The target is a protein-disulfide isomerase from Streptomyces, or possibly one domain of it: MSDSSPARTDAPVLDVWCELQCPDCRTALDDVRALRARYGDRLELRLRHFPLEKHKHAFAAAQAAEEALEQGKGWEYVEAVLERVAELDGRGEPLLVEVAGELGLDAEEFDTALIDGRHILVVDADQAEGKAIGVTGTPTYVIGGERLDGGKSQEGLRERIEEIADRLLADRSGQGA

The starting design is a 65-residue minibinder: SRAEKLRQILRYLEAMIALAEHYRRRMKVLREEGEDDKKEEEEDREAFMKKMMRKIKLIVKILAA

The two are predicted to dock like this:
Amino acid sequence: MSDSSPARTDAPVLDVWCELQCPDCRTALDDVRALRARYGDRLELRLRHFPLEKHKHAFAAAQAAEEALEQGKGWEYVEAVLERVAELDGRGEPLLVEVAGELGLDAEEFDTALIDGRHILVVDADQAEGKAIGVTGTPTYVIGGERLDGGKSQEGLRERIEEIADRLLADRSGQGA
Amino acid sequence: SRAEKLRQILRYLEAMIALAEHYRRRMKVLREEGEDDKKEEEEDREAFMKKMMRKIKLIVKILAA
Repeated sequence: MSDSSPARTDAPVLDVWCELQCPDCRTALDDVRALRARYGDRLELRLRHFPLEKHKHAFAAAQAAEEALEQGKGWEYVEAVLERVAELDGRGEPLLVEVAGELGLDAEEFDTALIDGRHILVVDADQAEGKAIGVTGTPTYVIGGERLDGGKSQEGLRERIEEIADRLLADRSGQGA
Repeated sequence: SRAEKLRQILRYLEAMIALAEHYRRRMKVLREEGEDDKKEEEEDREAFMKKMMRKIKLIVKILAA
């Protein structure tokens, strides 16, 4: 048996523009999980923040996700918060800290990050970039230069993402699919 | 070093500007959607002021060191 993962030199990137107070992003978790399972390190799923101003806790939740990413559990954190999206409206930042604790993150550092704003500029820059490239809702996927809007319907999107990803991987490896 | 202190202060100031702009955009959305959210608006204001004051205190601490 071998424990080595395939080496990647320049893995294609799937940008996932999402917002943690968004029910449609919760619905998208099945696709995110399937893509991570299918591609592993051969496809980089990159979280891109797009908090909607009308959602009271989305901006704080985006900062929380950045702190979780810095502590090594970014996607685990996003999934955990989205599974409890119905609670977030009523609970706010206490829920964000509770989830961090459940994942074994450093809770004191996590709470401090939500207060001192260390991730605000990253979140703001993501939101501005999303607006500049035409993101208007969440989730929105970008891969291979193609923007795929999942905010209205997510049917067929995973299959389209896989088609693009497979093409990009075949081009980079020099080995045809 | 003095240069590191100044860069950190600048980062906090930039974060404060971004937080203030986020607060302004959110208050505009809430006003356009009606008055039912007065309690939520007050909670937003308190959270905003707490985070701004925390950054001001950090800047003062850096300058005082």

The site on the target combines helical residues (F59, E93, T112, L114, I115, D116, I120, L121 and D124) with loop residues (E53 to K56, and G117). Two binder helices face it. All structures are computed, and whether binding improves or worsens is a prediction that no measurement has checked. Every mutation is in the binder, and each mutant is built on and compared with the baseline, the best design so far.

What happens with E40D and K55E? Both sit in helix 2, where E40 grazes the target's K56, and K55 brushes its I115 to G117 and I120.

The pair is predicted to be harmless but no gain, so the baseline stays. D40 has no steady contact, while E55 rests on the target's I115. These light contacts seem to tolerate a shorter acid and a reversed charge.

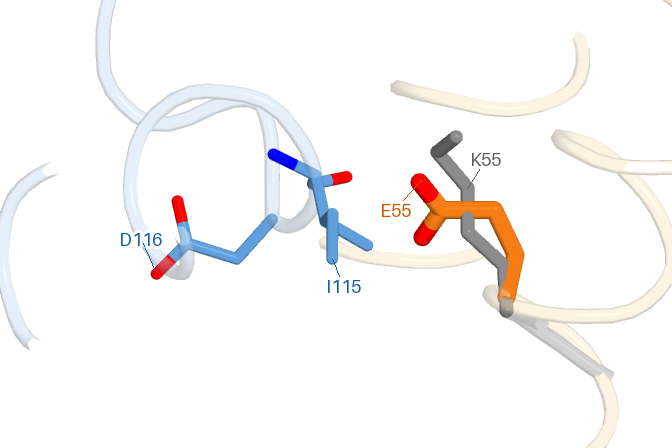
K55E near the target's I115 and D116, with the old binder laid onto the new pose, the old side chain gray, the new one orange and the target blue. The close-ups each come from a single predicted structure, whose polar contacts are dashed; the text goes by what most predictions agree on, which may be fewer bonds.

How do E43Y and D44Q fare? In helix 2, E43 forms a salt bridge with the target's K56, which D44 only skims.

They are expected to hurt, and the mutant cannot be placed reliably. Removing two negative charges beside a lysine is a plausible cause.

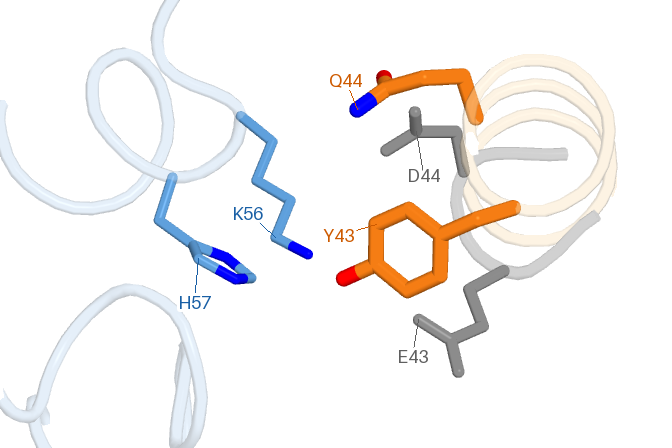
E43Y and D44Q with the target's K56 and H57.

What about A18L and R25H, in helix 1? A18 lies against the target's D124. R25 bridges to its E53 and D124 and hydrogen-bonds to Q127, but sits near the like-charged K131.

Their predicted effect is neutral, and neither is kept. L18 reaches the target's I120 and L121, and H25 packs against and hydrogen-bonds to E53. The binder's L30 meets the target's K54, while R26 loses a backbone bond there. New hydrophobic packing may offset the lost salt bridges.

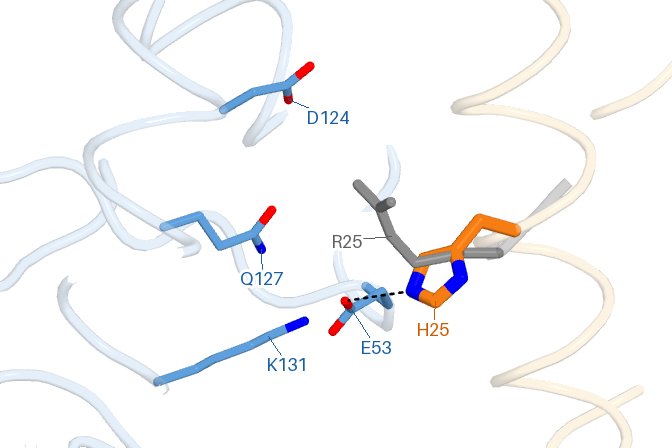
R25H with the target's E53, D124, Q127 and K131.

What comes of R54S and K55Y? Both old residues lightly touch the target's I115 from helix 2, and K55 also brushes D116, G117 and I120.

This mutant is predicted to be harmful, with no dependable pose. Such faint contacts explain little, though serine may be too short or tyrosine too bulky.

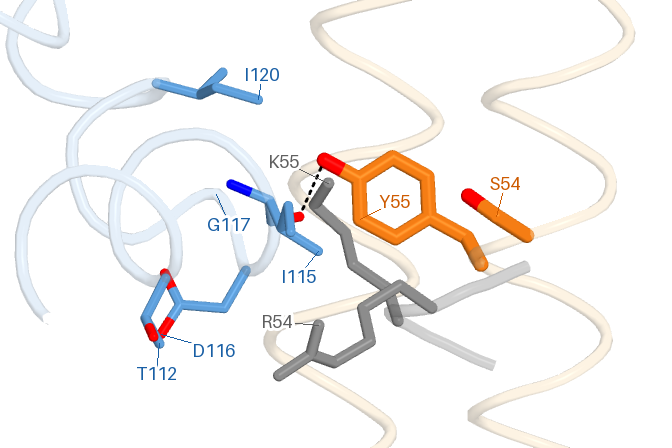
R54S and K55Y with the target's T112, I115, D116, G117 and I120.

What if helix 1 takes L19F, R25L and R26L? L19 grazes the target's F59 and I120, and R25 bridges to E53 and D124. R26 lies along the target's K56 and hydrogen-bonds to the backbone of E53 and K54.

The combination is expected to hurt badly, and its placement is uncertain. Leucine cannot supply either arginine's polar bonds, which may matter, but the three mutations cannot be judged separately.

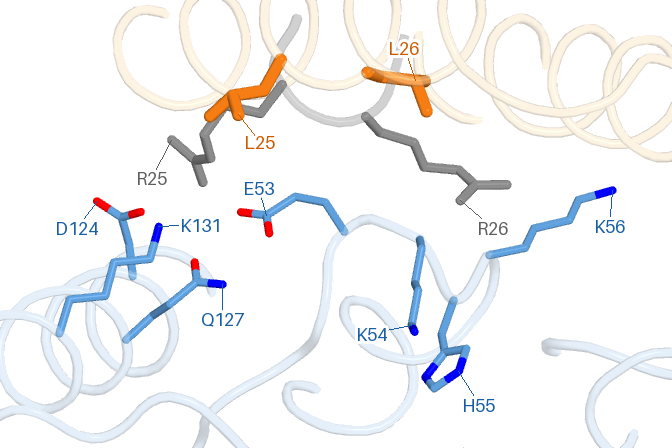
R25L and R26L, laid onto the earlier pose, with the target's E53 to K56, D124, Q127 and K131.

How does the binder respond to H22S and R26D? H22 rests against the target's F59, and R26 holds the backbone of the loop at E53 and K54.

The pair is predicted to be very harmful, and no reliable pose emerges. Serine probably covers little of the aromatic ring, and aspartate cannot donate hydrogen bonds to backbone carbonyls. Both mutants that replace R26 fare badly, although neither isolates it.

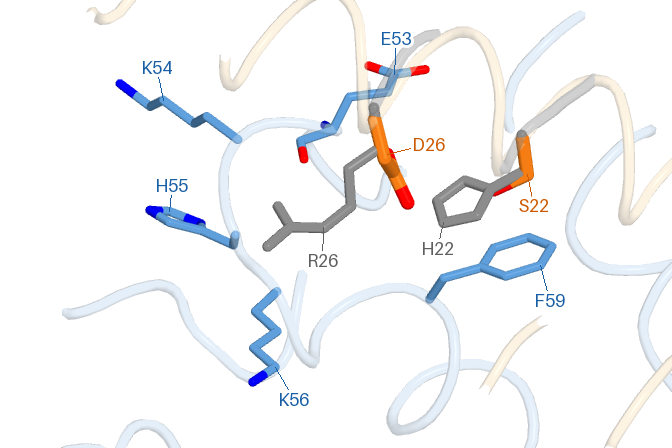
H22S and R26D, laid onto the earlier pose, with the target's E53 to K56 and F59.

What do E21R and R25G do? E21 has no steady contact, while R25, a helical turn away, pairs with the target's E53 and D124 close to K131.

They are predicted to be very helpful, and this mutant becomes the baseline. R21 takes over the bridge to D124, and G25 hardly reaches E53. Elsewhere, the binder's A15 meets the target's L121, K51 bonds to the backbone of L114, and R54 bridges to D116. Moving the arginine may satisfy D124 while easing repulsion from K131, letting both helices settle.

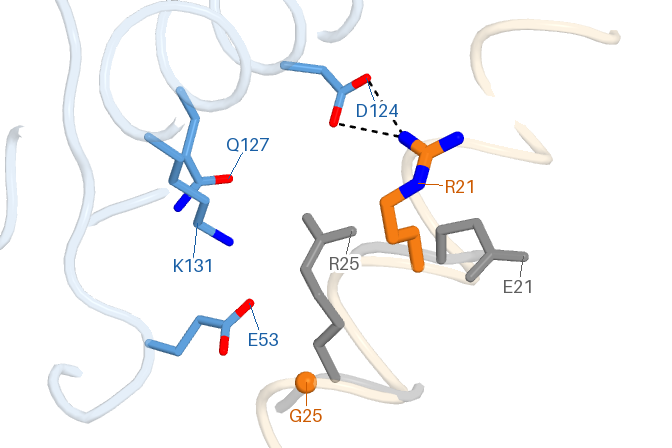
E21R and R25G with the target's E53, D124, Q127 and K131.

What follows from K38E, K51R and K55L in helix 2? K38 has no steady contact. K51 pairs with the target's E93 and bonds to the L114 backbone, and K55 bonds to the backbone of D116 and G117.

The trio is expected to help and is carried into the baseline. R51 keeps both links and adds packing against the target's I115. E38 stays clear, L55 makes only glancing contact, and R54 loses its bridge to D116. Arginine's broader tip at 51 may account for the gain, though it is not tested alone.

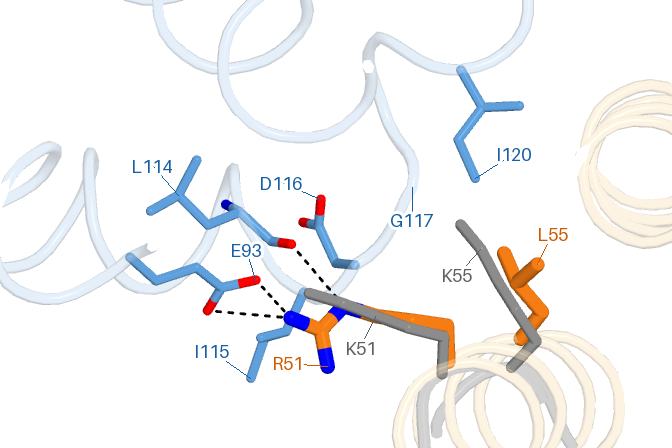
K51R and K55L with the target's E93, L114 to G117 and I120.

Where do A18Y and R51K lead? A18 sits against the target's D124, and R51 engages its E93, L114 and I115.

They are expected to hurt severely, leaving the pose in doubt. Leucine fitted at 18 earlier, but a rigid tyrosine ring may crowd the site, and lysine may give up the I115 contact.

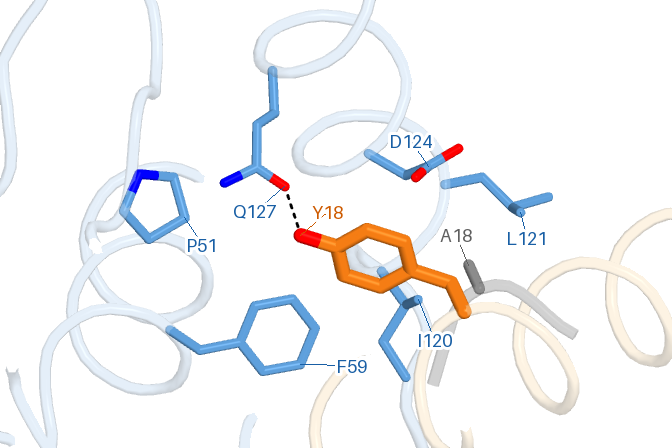
A18Y with the target's P51, F59, I120, L121, D124 and Q127.

And R51K alongside L55V? R51 has those same three partners, while L55 skims the target's D116, G117 and I120.

This pairing is predicted to be harmful. K51 merely brushes the target's Q63, E93 and L114, and V55 has no steady contact. The loss of the links at 51 is the likelier cause.

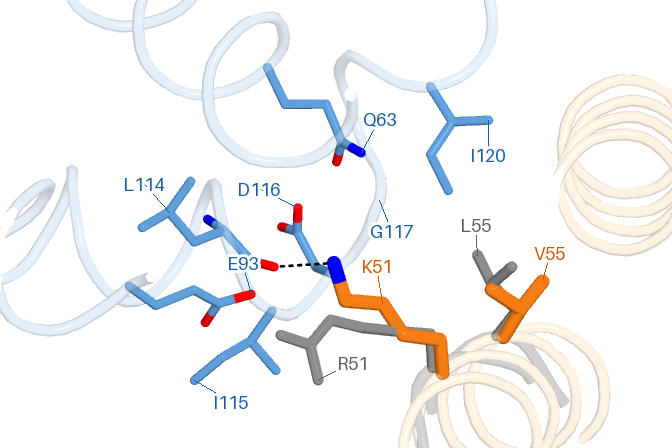
R51K and L55V with the target's Q63, E93, L114 to G117 and I120.

What is the effect of R21E, R54H and L58I? R21 bridges to the target's D124. In helix 2, R54 grazes its I115 and D116, and L58 lies against D116.

Together they are expected to hurt. H54 packs against the target's I115 and I58 stays on D116, but E21 finds no partner and the binder's V29 leaves E53. Replacing the salt bridge with a like charge probably costs most.

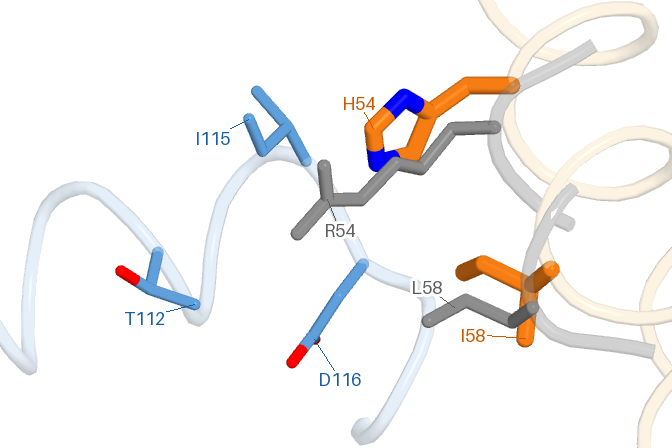
R54H and L58I with the target's T112, I115 and D116.

How do A15T, R51K and V60E compare with the baseline? A15 touches the target's I120 and L121, R51 holds its E93, L114 and I115, and V60 has no steady contact.

The set is predicted to be harmful. T15 retains only I120, and E60 stays clear. K51 keeps both polar links but loses I115, so thinner packing may be the cause. Every return to lysine at 51 fares worse, though always with other mutations.

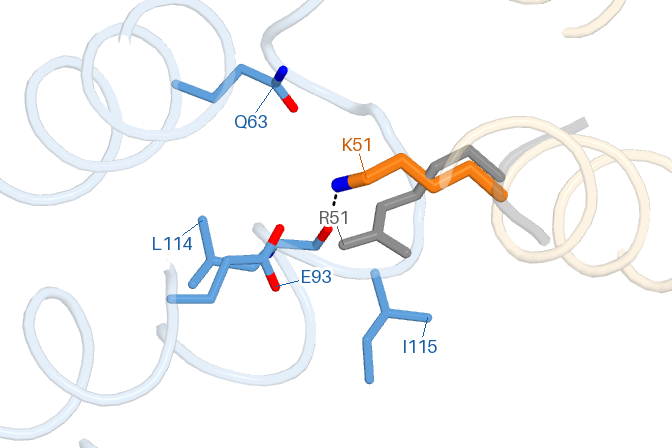
R51K with the target's Q63, E93, L114 and I115.

What about R21N and V29D? R21 pairs with the target's D124, and V29, further along helix 1, rests on its E53 and K54.

These are expected to hurt greatly. N21 has no steady contact, D29 keeps only K54, and the binder's R51 slips off the target's I115. The lost bridge and a new acid near E53 could both contribute.

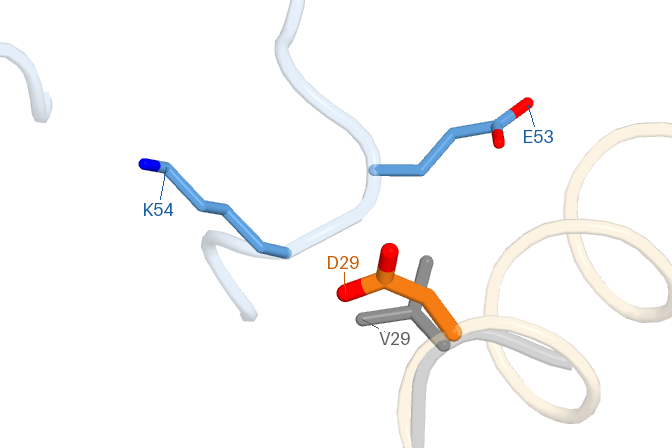
V29D with the target's E53 and K54.

What happens under A18R, E40K and L55E? A18 contacts the target's D124, E40 lies against its K56, and L55 brushes D116, G117 and I120.

The mutant is predicted to be highly harmful and has no trustworthy pose. Arginine may be too long for position 18, and K40 may repel the target's K56. Glutamate at 55 was tolerated on the starting design, making it a weaker suspect.

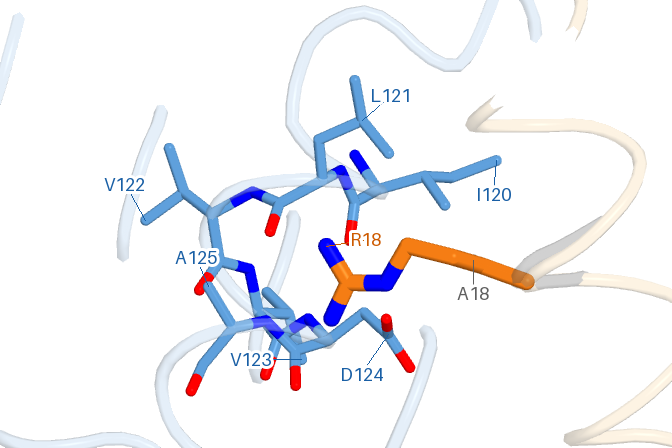
A18R, laid onto the earlier pose, with the target's I120 to A125.

How do A15S and A18V turn out? In helix 1, A15 meets the target's I120 and L121, and A18 meets its D124.

They are expected to help, and the mutant becomes the baseline. S15 keeps I120, while V18 spans I120 and D124. The binder's K50 and R54 gain packing against the target's I115 and D116 respectively, although R26 loses packing on E53 and its bond to the K54 backbone. Valine plausibly fills space beside I120 without crowding, but serine's share is unknown.

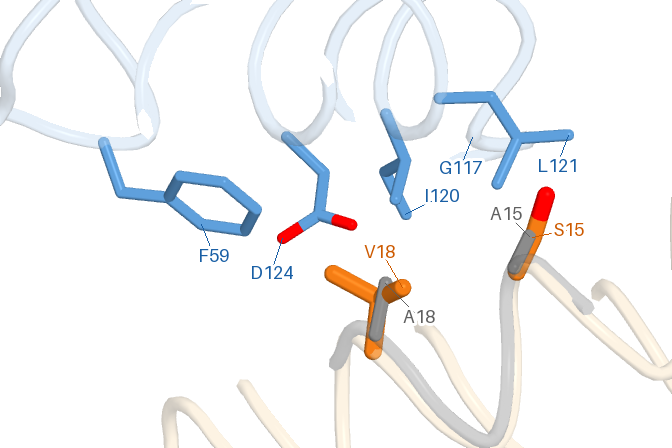
A15S and A18V with the target's F59, G117, I120, L121 and D124.

The best design overall carries A15S, A18V, E21R, R25G, K38E, K51R and K55L. It has a confidently modelled interface and is predicted to bind far better than the start: SRAEKLRQILRYLESMIVLARHYRGRMKVLREEGEDDEKEEEEDREAFMKRMMRLIKLIVKILAA

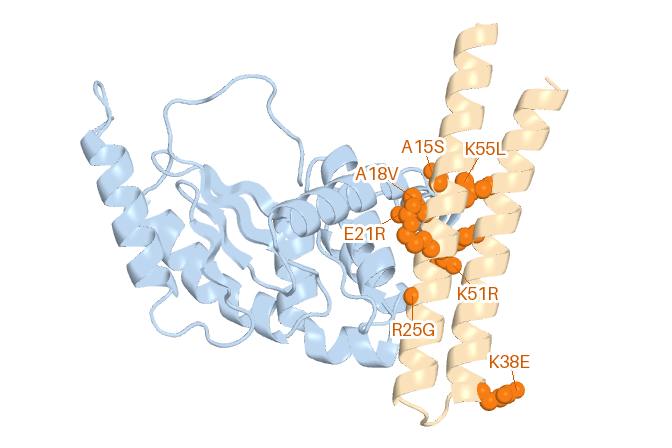
The final complex, with the target pale blue, the binder pale orange and side chains that differ from the start as orange spheres.

What does this target want from a binder? On helix 1, the predictions favor an arginine at 21 for the target's D124, paired with glycine at 25, and compact residues at 15 and 18 against its I120. They favor keeping H22 on the target's F59, and R26 and V29 along its E53 to K56 loop. On helix 2, they favor acids at 40 and 43 facing the target's K56, an arginine at 51 reaching its E93, L114 and I115, and side chains at 50, 54 and 58 long enough to lie against I115 and D116.

With the caution that no mutation is tested alone, the predictions argue against tyrosine or arginine at 18, replacing the arginines at 21, 26 or 51, an acid at 29, and stripping negative charge from around the target's K56.